The target is a bacterial YdeI/OmpD-associated family protein.

Target sequence: MASTNRRDKNGRLKRKPVEMTPDIKQALESAGLRADFDHRPPHQRNEYVAWVTRADHPDIRAKRLNQMLDELGKGGLYMRADDPASRK

Starting nanobody, numbered sequentially along the chain: QLQLVESGGGLVQAGGSMRLSCAASGTISGLIVGWHRQAPGKQRELVARIISDRTNYDDSVKGRFTISRDNTKNTVYLQMNSLKVEDTAVYYCAALQIVGGRGVVIYEYWGQGTQVTVSS

Folding the sequences together gives this model.
């Protein structure tokens, strides 16, 4: 078992790295939105990846990928909510 | 397989205008369609993208370029105004299709490109 230091000096859980699956990576790169994704805050990046990967059917996963790309492309949106920090 | 054919490129003076067309052999509604460009010795870059009814532009072209789509003609346009020498490039139309089915598959379709040359 590999050991990782998942806690900072105050005992708080460090934020997990964003783990891209191949389809998320391909979708972002093919759409030209990798930089847009990388500029989102870590919690948004993690939730997009988790949300896409939690899909329990390929059709749902494809819809979630398309929604993520639409929101990154438009800017100012995150999970159907306003996101002023990413407005273009 | 979807075929994309660009047209409308050519030589234009700086400050001028030009409209590019991307004719598709099939339905483009529901696809992510974009214009990319590649200048000599440079990497290809996304210029403009249309997803459904939403448009999105690289900062270098905002306010000068407009992407639009006519679903009845299966055609995407790029209206280019206030052209600069640095806009000189081969312009490519591309479409992205993400489907589920037996697993997620991502299809990329590319045109052959059309040359745009902006002279000073």
């Amino acid at each position: 078992m590999a050991s990782t230091n998942r806690r900072d000096k105050n005992g708080r859980l460090k934020r997990k790295p964003v783990e891209m699956t191949p389809d998320i990576k391909q979708a972002l790169e093919s759409a030209g939105l990798r930089a847009d994704f990388d500029h989102r805050p870590p919690h948004q990046r993690n939730e997009y990846v988790a949300w896409v990967t939690r899909a329990d059917h390929p059709d749902i996963r494809a819809k979630r990928l398309n929604q993520m790309l639409d929101e990154l492309g438009k800017g100012g949106l995150y999970m159907r909510a306003d996101d002023p920090a990413s407005r273009k | 397989q979807l075929q994309l054919v660009e047209s409308g490129g050519g030589l234009v003076q700086a400050g001028g205008s030009m409209r590019l067309s991307c004719a598709a052999s099939g339905t483009i509604s529901g696809l992510i369609v974009g214009w990319h460009r590649q200048a000599p010795g440079k990497q290809r870059e996304l210029v403009a993208r249309i997803i459904s009814d939403r448009t999105n532009y690289d900062d270098s072209v905002k306010g000068r370029f407009t992407i639009s789509r006519d679903n009845t003609k299966n055609t995407v346009y790029l209206q280019m105004n206030s052209l600069k020498v640095e806009d000189t490039a081969v312009y490519y139309c591309a479409a992205l299709q993400i489907v589920g089915g037996r697993g997620v598959v991502i299809y990329e379709y590319w045109g052959q490109g059309t040359q745009v040359t902006v002279s000073s």

None of these binders has been made or assayed, so all structures and effects on binding are predictions.

## Trial 1: I98->V

Binder I98, in CDR3, rests against A62, L65 and N66 on a target helix. With I98->V in place, predicted binding is far weaker than for the reference (the best design so far, here the starting nanobody). The variant cannot be placed reliably on the target. Valine is just one methyl group smaller, which suggests that this site depends on a close fit to isoleucine.

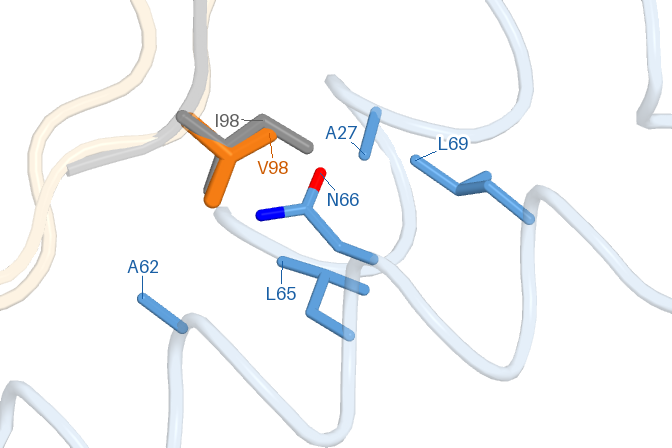
I98->V, with the old side chain in gray, the new one in orange, and target A27, A62, L65, N66 and L69 in blue. These views use one predicted model apiece and draw its polar contacts as dashes; the discussion ignores those that don't recur across predictions.

## Trial 2: I32->V

In CDR1, binder I32 makes a hydrophobic contact with target L69. The I32->V mutant should bind about as well as the reference, which stays unchanged. Valine only grazes target A31 and L69, so close packing here appears to contribute little.

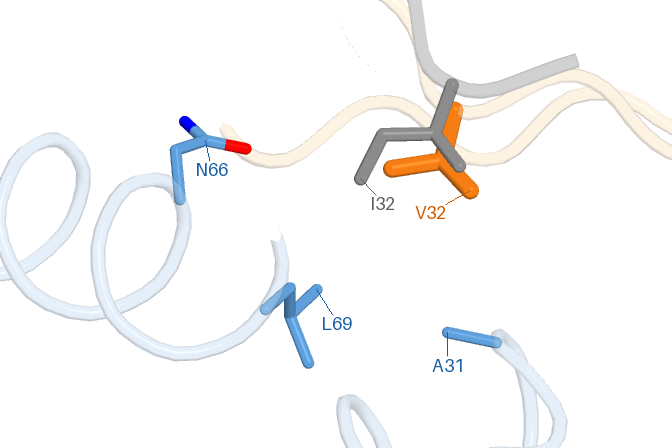
I32->V beside target A31, N66 and L69.

## Trial 3: V99->L

Binder V99, in CDR3, has only marginal contact with target A62. In the model, V99->L seems inconsequential for binding, and it is not kept. Leucine makes the same faint contact, so its extra carbon probably finds no further surface to cover.

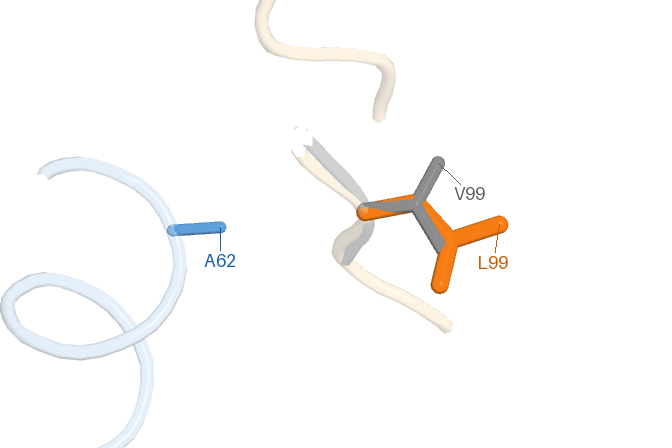
V99->L beside target A62.

## Trial 4: E108->D

Binder E108, in CDR3, lies against target S30 and hydrogen-bonds to it. Carrying E108->D, the nanobody is predicted to bind much like the reference, so glutamate stays. The shorter aspartate keeps the hydrogen bond, which may be all this position needs. The packing against S30 disappears at no evident cost, as does a hydrogen bond from binder N56 to the backbone of target G73.

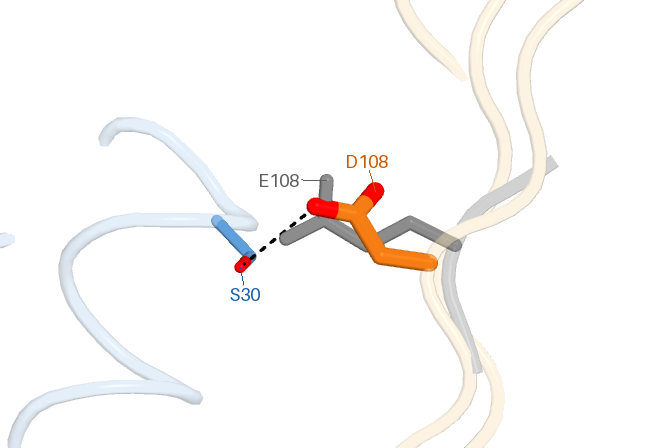
E108->D beside target S30.

## Trial 5: G101->F

The backbone of binder G101, in CDR3, hydrogen-bonds to target D59. For G101->F, the predicted direction of binding is downward from the reference, and glycine stays. The hydrogen bond is gone and the ring merely brushes target P58, although binder V104 gains contact with target L65. Glycine's flexibility may be what lets the loop present its backbone to D59.

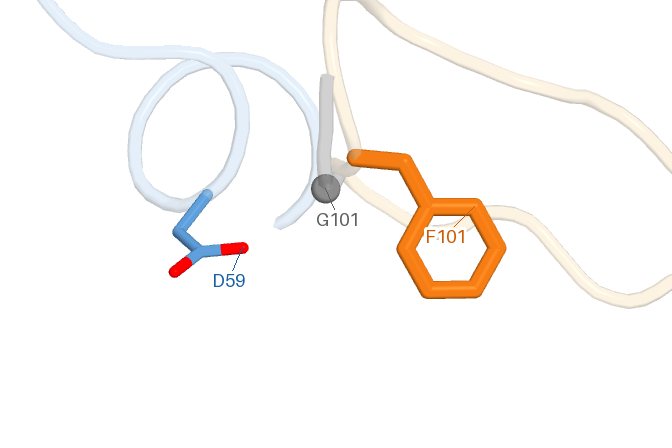
G101->F beside target D59.

## Trial 6: I98->L

This substitution puts an isomer in place of binder I98, which contacts target A62, L65 and N66. With I98->L in place, computed binding is much weaker than for the reference, and the substitution is dropped. No dependable bound arrangement emerges. Leucine matches isoleucine in size and hydrophobicity but branches one carbon farther out, so shape is the likely problem.

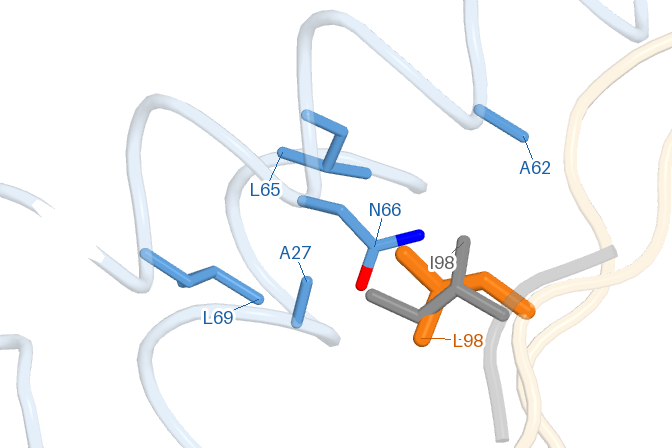
I98->L among target A27, A62, L65, N66 and L69.

## Trial 7: R54->N

Binder R54, in CDR2, lies along target D70 and K74 and forms a salt bridge with D70. The R54->N mutant is expected to bind more avidly than the reference, and it becomes the new reference.

Asparagine gives up the salt bridge but stays against K74. Elsewhere, binder R49 gains a hydrogen bond to the backbone of target G32, and the backbone of binder I98 gains one to target N66. A compact, neutral residue may avoid crowding and repulsion beside the positive K74, letting the rest of the interface settle.

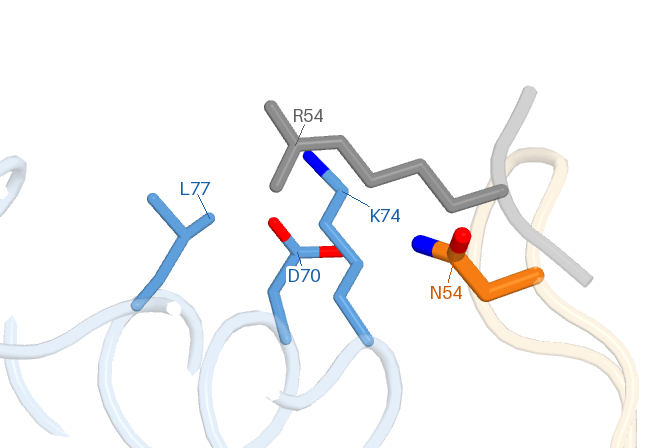
R54->N near target D70, K74 and L77.

## Trial 8: S52->R

Binder S52, also in CDR2, scarcely reaches target D70. Placed in the reference, S52->R appears favorable to predicted binding, and it is carried forward alongside R54->N. Arginine forms a salt bridge with D70. Its length and charge probably give this acidic residue back the partner it lost with R54, now from a better-suited position.

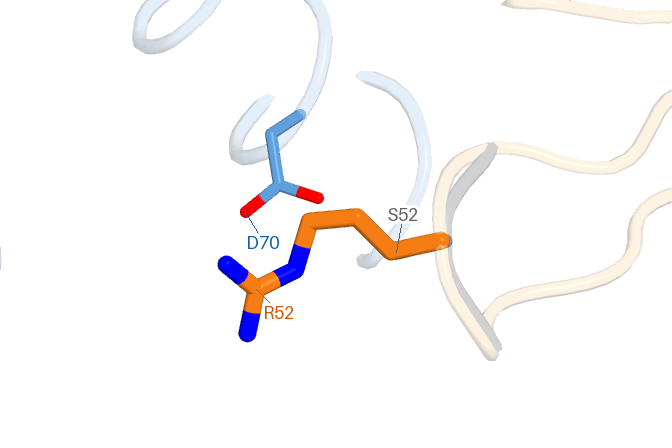
S52->R beside target D70.

## Trial 9: L96->I

Binder L96, in CDR3, covers target S30 and A31 at the end of a helix. Carrying L96->I, the nanobody is modelled as binding no differently from the reference, which keeps leucine. Isoleucine covers the same residues. The backbone of binder I106 gains a hydrogen bond to target Q26 while that of binder I98 loses its bond to target N66, and these changes may offset each other.

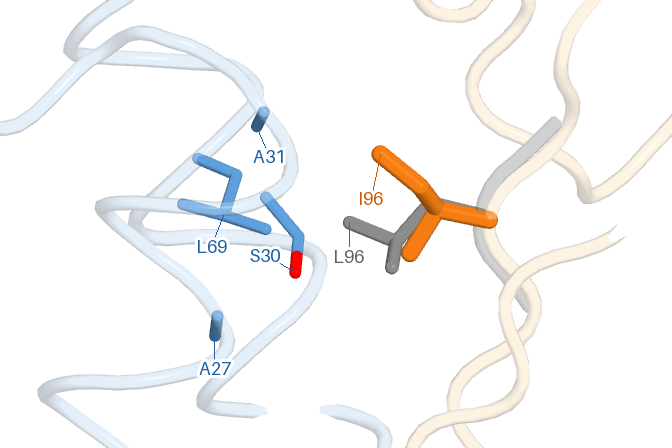
L96->I among target A27, S30, A31 and L69.

## Trial 10: L96->M

Binder L96, against target S30 and A31, now gives way to an unbranched side chain. For L96->M, predicted binding shows no real shift from the reference, and leucine again stays. Methionine keeps these contacts and also reaches target A27, but the backbone bond from binder I98 to target N66 is lost. This patch seems to accept medium-sized hydrophobic residues of several shapes.

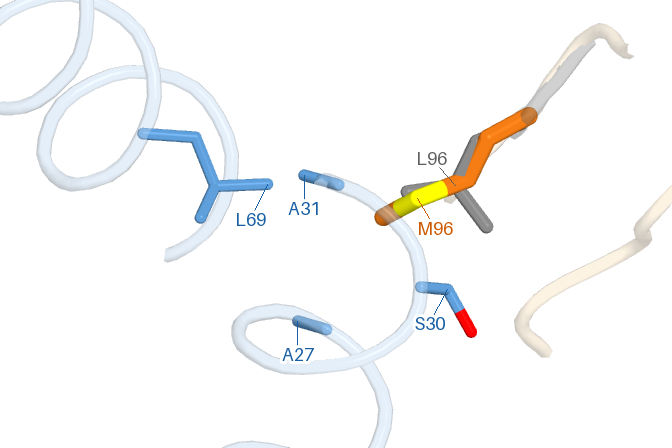
L96->M among target A27, S30, A31 and L69.

## Trial 11: N54->Y

Binder N54, introduced in trial 7, sits against target K74. With N54->Y in place, modelled binding is weaker than for the reference, so asparagine is retained. Tyrosine still contacts K74, but binder N56 loses its hydrogen bond to the backbone of target G73. The same loss is harmless in trial 4, so it is an incomplete explanation. Since arginine and tyrosine both fare worse than asparagine, bulk may be unwelcome here.

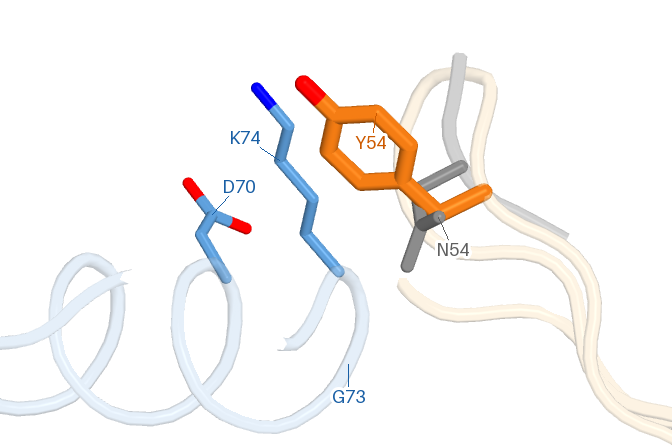
N54->Y near target D70, G73 and K74.

## Trial 12: R49->Q

Binder R49, in CDR2, hydrogen-bonds to the backbone of target A31 and G32 and leans on L33, close to the like charge of target K88. The R49->Q mutant is predicted to bind far less avidly than the reference and is discarded.

Glutamine keeps only the bond to A31. Binder R52 loses its salt bridge to target D70, and binder N56 trades its hydrogen bond to target G73 for simple contact there and a bond to K88. Arginine's reach and array of hydrogen-bond donors probably anchor CDR2, outweighing any repulsion from K88.

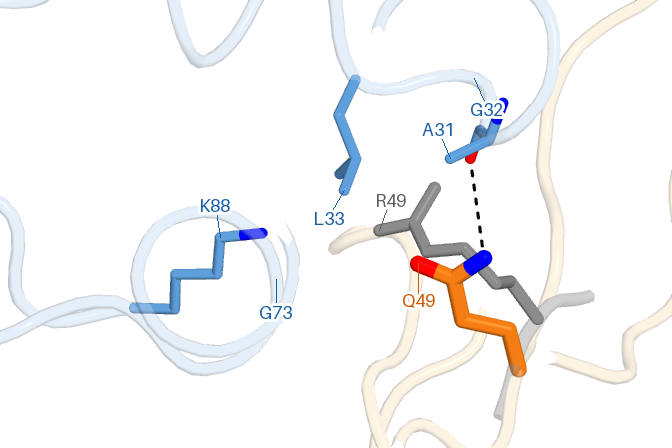
R49->Q among target A31, G32, L33, G73 and K88.

## Trial 13: I106->Y

Binder I106, in CDR3, lies on a helical face formed by target D23, Q26 and A27. According to the prediction, I106->Y is strongly unfavorable to binding, and the reference stands. The variant has no trustworthy placement from which to read contacts. A plausible reason is that the large, rigid ring cannot fit where isoleucine meets the helix.

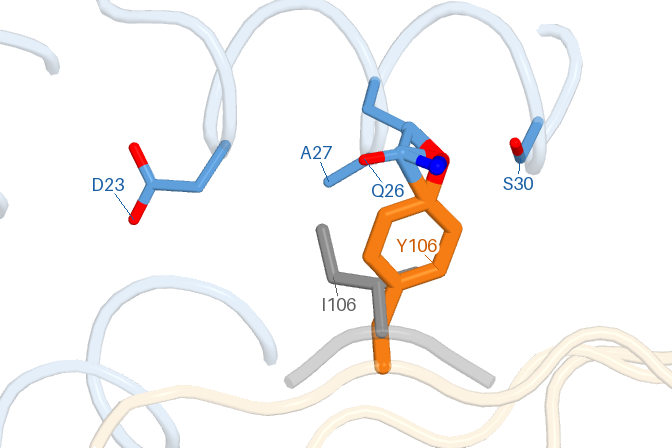
I106->Y near target D23, Q26, A27 and S30.

## Trial 14: I98->T

In the current reference, binder I98 touches target A62, L65 and N66, and its backbone hydrogen-bonds to N66. Carrying I98->T, the nanobody is expected to be a much weaker binder than the reference, so isoleucine stays. The modelled complex is too uncertain to interpret. Threonine branches at the same carbon as isoleucine, but it is shorter and polar, and probably cannot reproduce the hydrophobic fit.

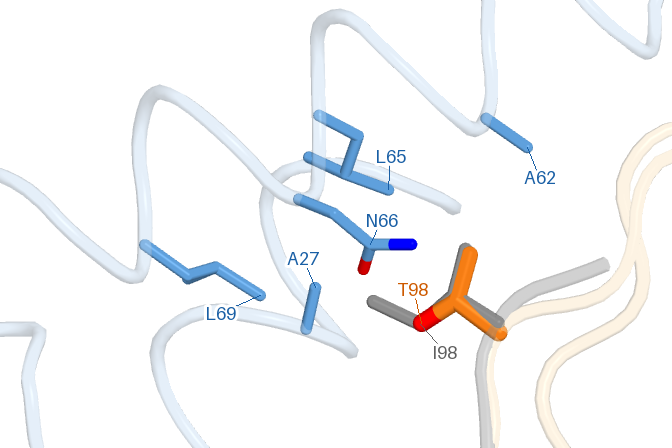
I98->T among target A27, A62, L65, N66 and L69.

## Trial 15: I51->K

Binder I51, in CDR2, rests against target D70. For I51->K, computed binding stays about level with the reference, and the substitution is not adopted. Lysine keeps the contact and adds a salt bridge to D70, while binder R52 loses its own. The aspartate apparently swaps one positive partner for another with no net gain.

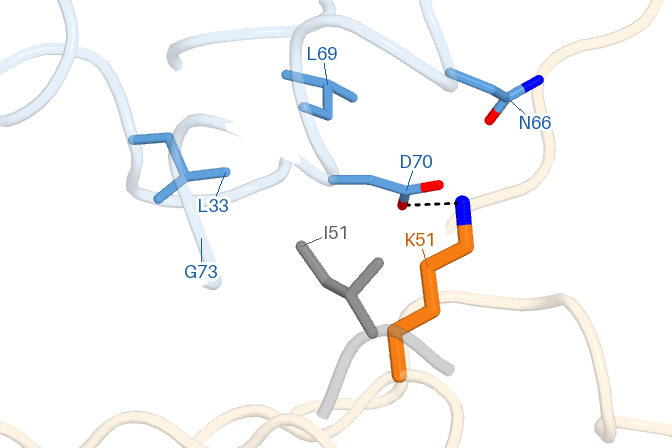
I51->K among target L33, N66, L69, D70 and G73.

## Trial 16: G100->N

Binder G100, in CDR3, skims target P58, D59 and A62. With G100->N in place, predicted binding is far weaker than for the reference, and glycine is kept. No reliable complex is obtained, and glycine's light contacts do not explain so large an effect. There may be no room for a side chain, or the loop may need a backbone conformation that favors glycine.

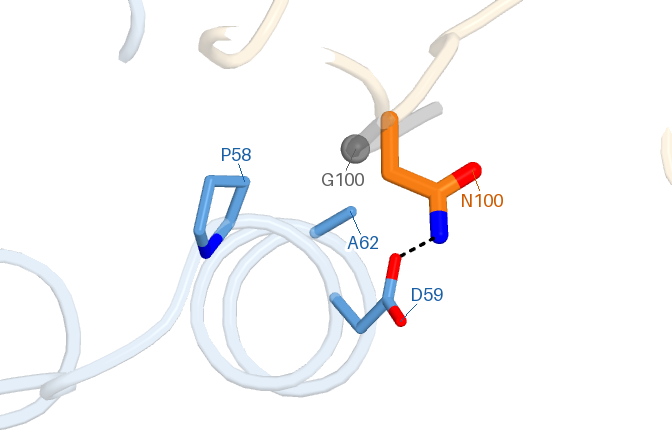
G100->N near target P58, D59 and A62.

## Trial 17: I98->S

Here serine replaces binder I98, which sits against target A62, L65 and N66 and bonds to N66 through its backbone. The I98->S mutant is computed to bind much less avidly than the reference and is set aside. Its position on the target is uncertain. Small, polar serine presumably leaves the site unfilled, and together with valine, leucine and threonine it points to a need for isoleucine's particular size and shape.

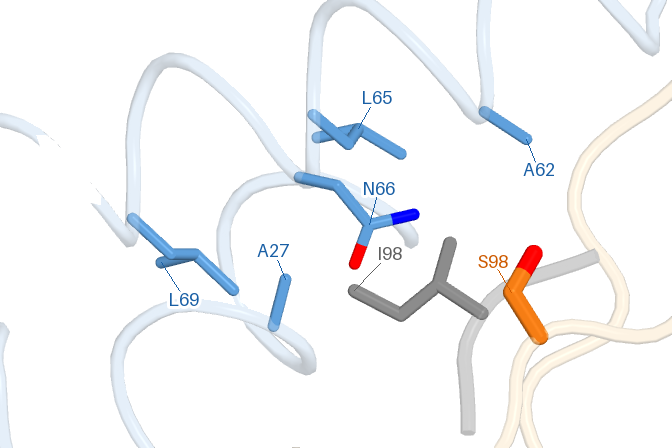
I98->S, with the variant laid onto the earlier design's pose, among target A27, A62, L65, N66 and L69.

## Trial 18: R49->W

Binder R49 contacts target L33 and donates hydrogen bonds to the backbone of A31 and G32, near K88. Placed in the reference, R49->W looks highly unfavorable to predicted binding, and arginine stays. The variant yields no credible binding geometry. Tryptophan is large, but like glutamine it lacks the guanidinium group on a long, flexible chain that probably suits the exposed carbonyls at this helix end.

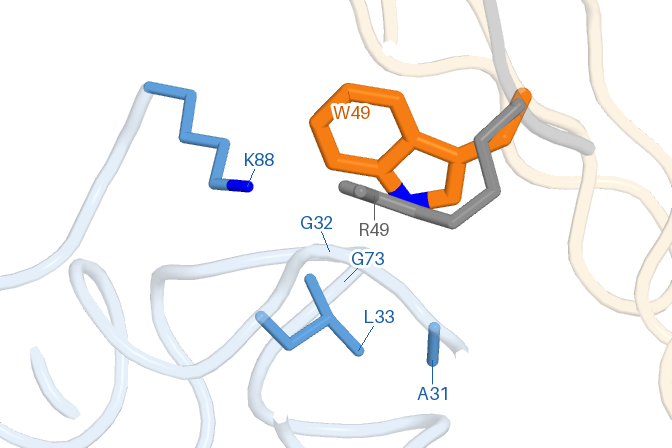
R49->W among target A31, G32, L33, G73 and K88.

## The resulting design

The best design is the reference from trial 8, carrying R54->N and S52->R. It is predicted to bind far better than the starting nanobody, and its interface is modelled with confidence.

Final sequence: QLQLVESGGGLVQAGGSMRLSCAASGTISGLIVGWHRQAPGKQRELVARIIRDNTNYDDSVKGRFTISRDNTKNTVYLQMNSLKVEDTAVYYCAALQIVGGRGVVIYEYWGQGTQVTVSS

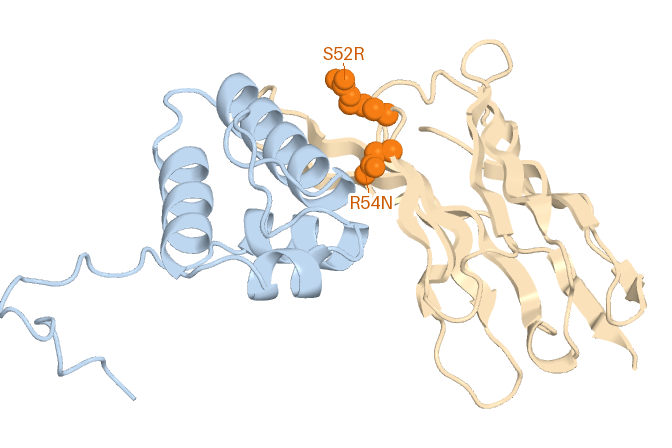
The final complex, with the target in pale blue, the binder in pale orange, and the side chains from S52->R and R54->N as orange spheres.

## What this target wants from a binder

In CDR3, the predictions favor closely fitting aliphatic side chains against the target's helices: I98 on target A62, L65 and N66, and I106 on target D23, Q26 and A27. They also favor glycine at binder positions 100 and 101, where the loop passes target D59. Binder V104 contacts target P58 and R61, but its preferences are untested.

In CDR2, they favor R49 for bonding to the backbone of target A31 and G32, R52 as a positive partner for target D70, and a compact, neutral residue such as N54 beside target K74. Conservative substitutions at binder positions 32, 96, 99 and 108 make little predicted difference, as does offering D70 another positive charge from position 51.

On the binder, the predictions argue against replacing I98 even with a close relative, exchanging R49 for glutamine or tryptophan, adding side chains at 100 or 101, and placing a bulky ring at 54 or 106.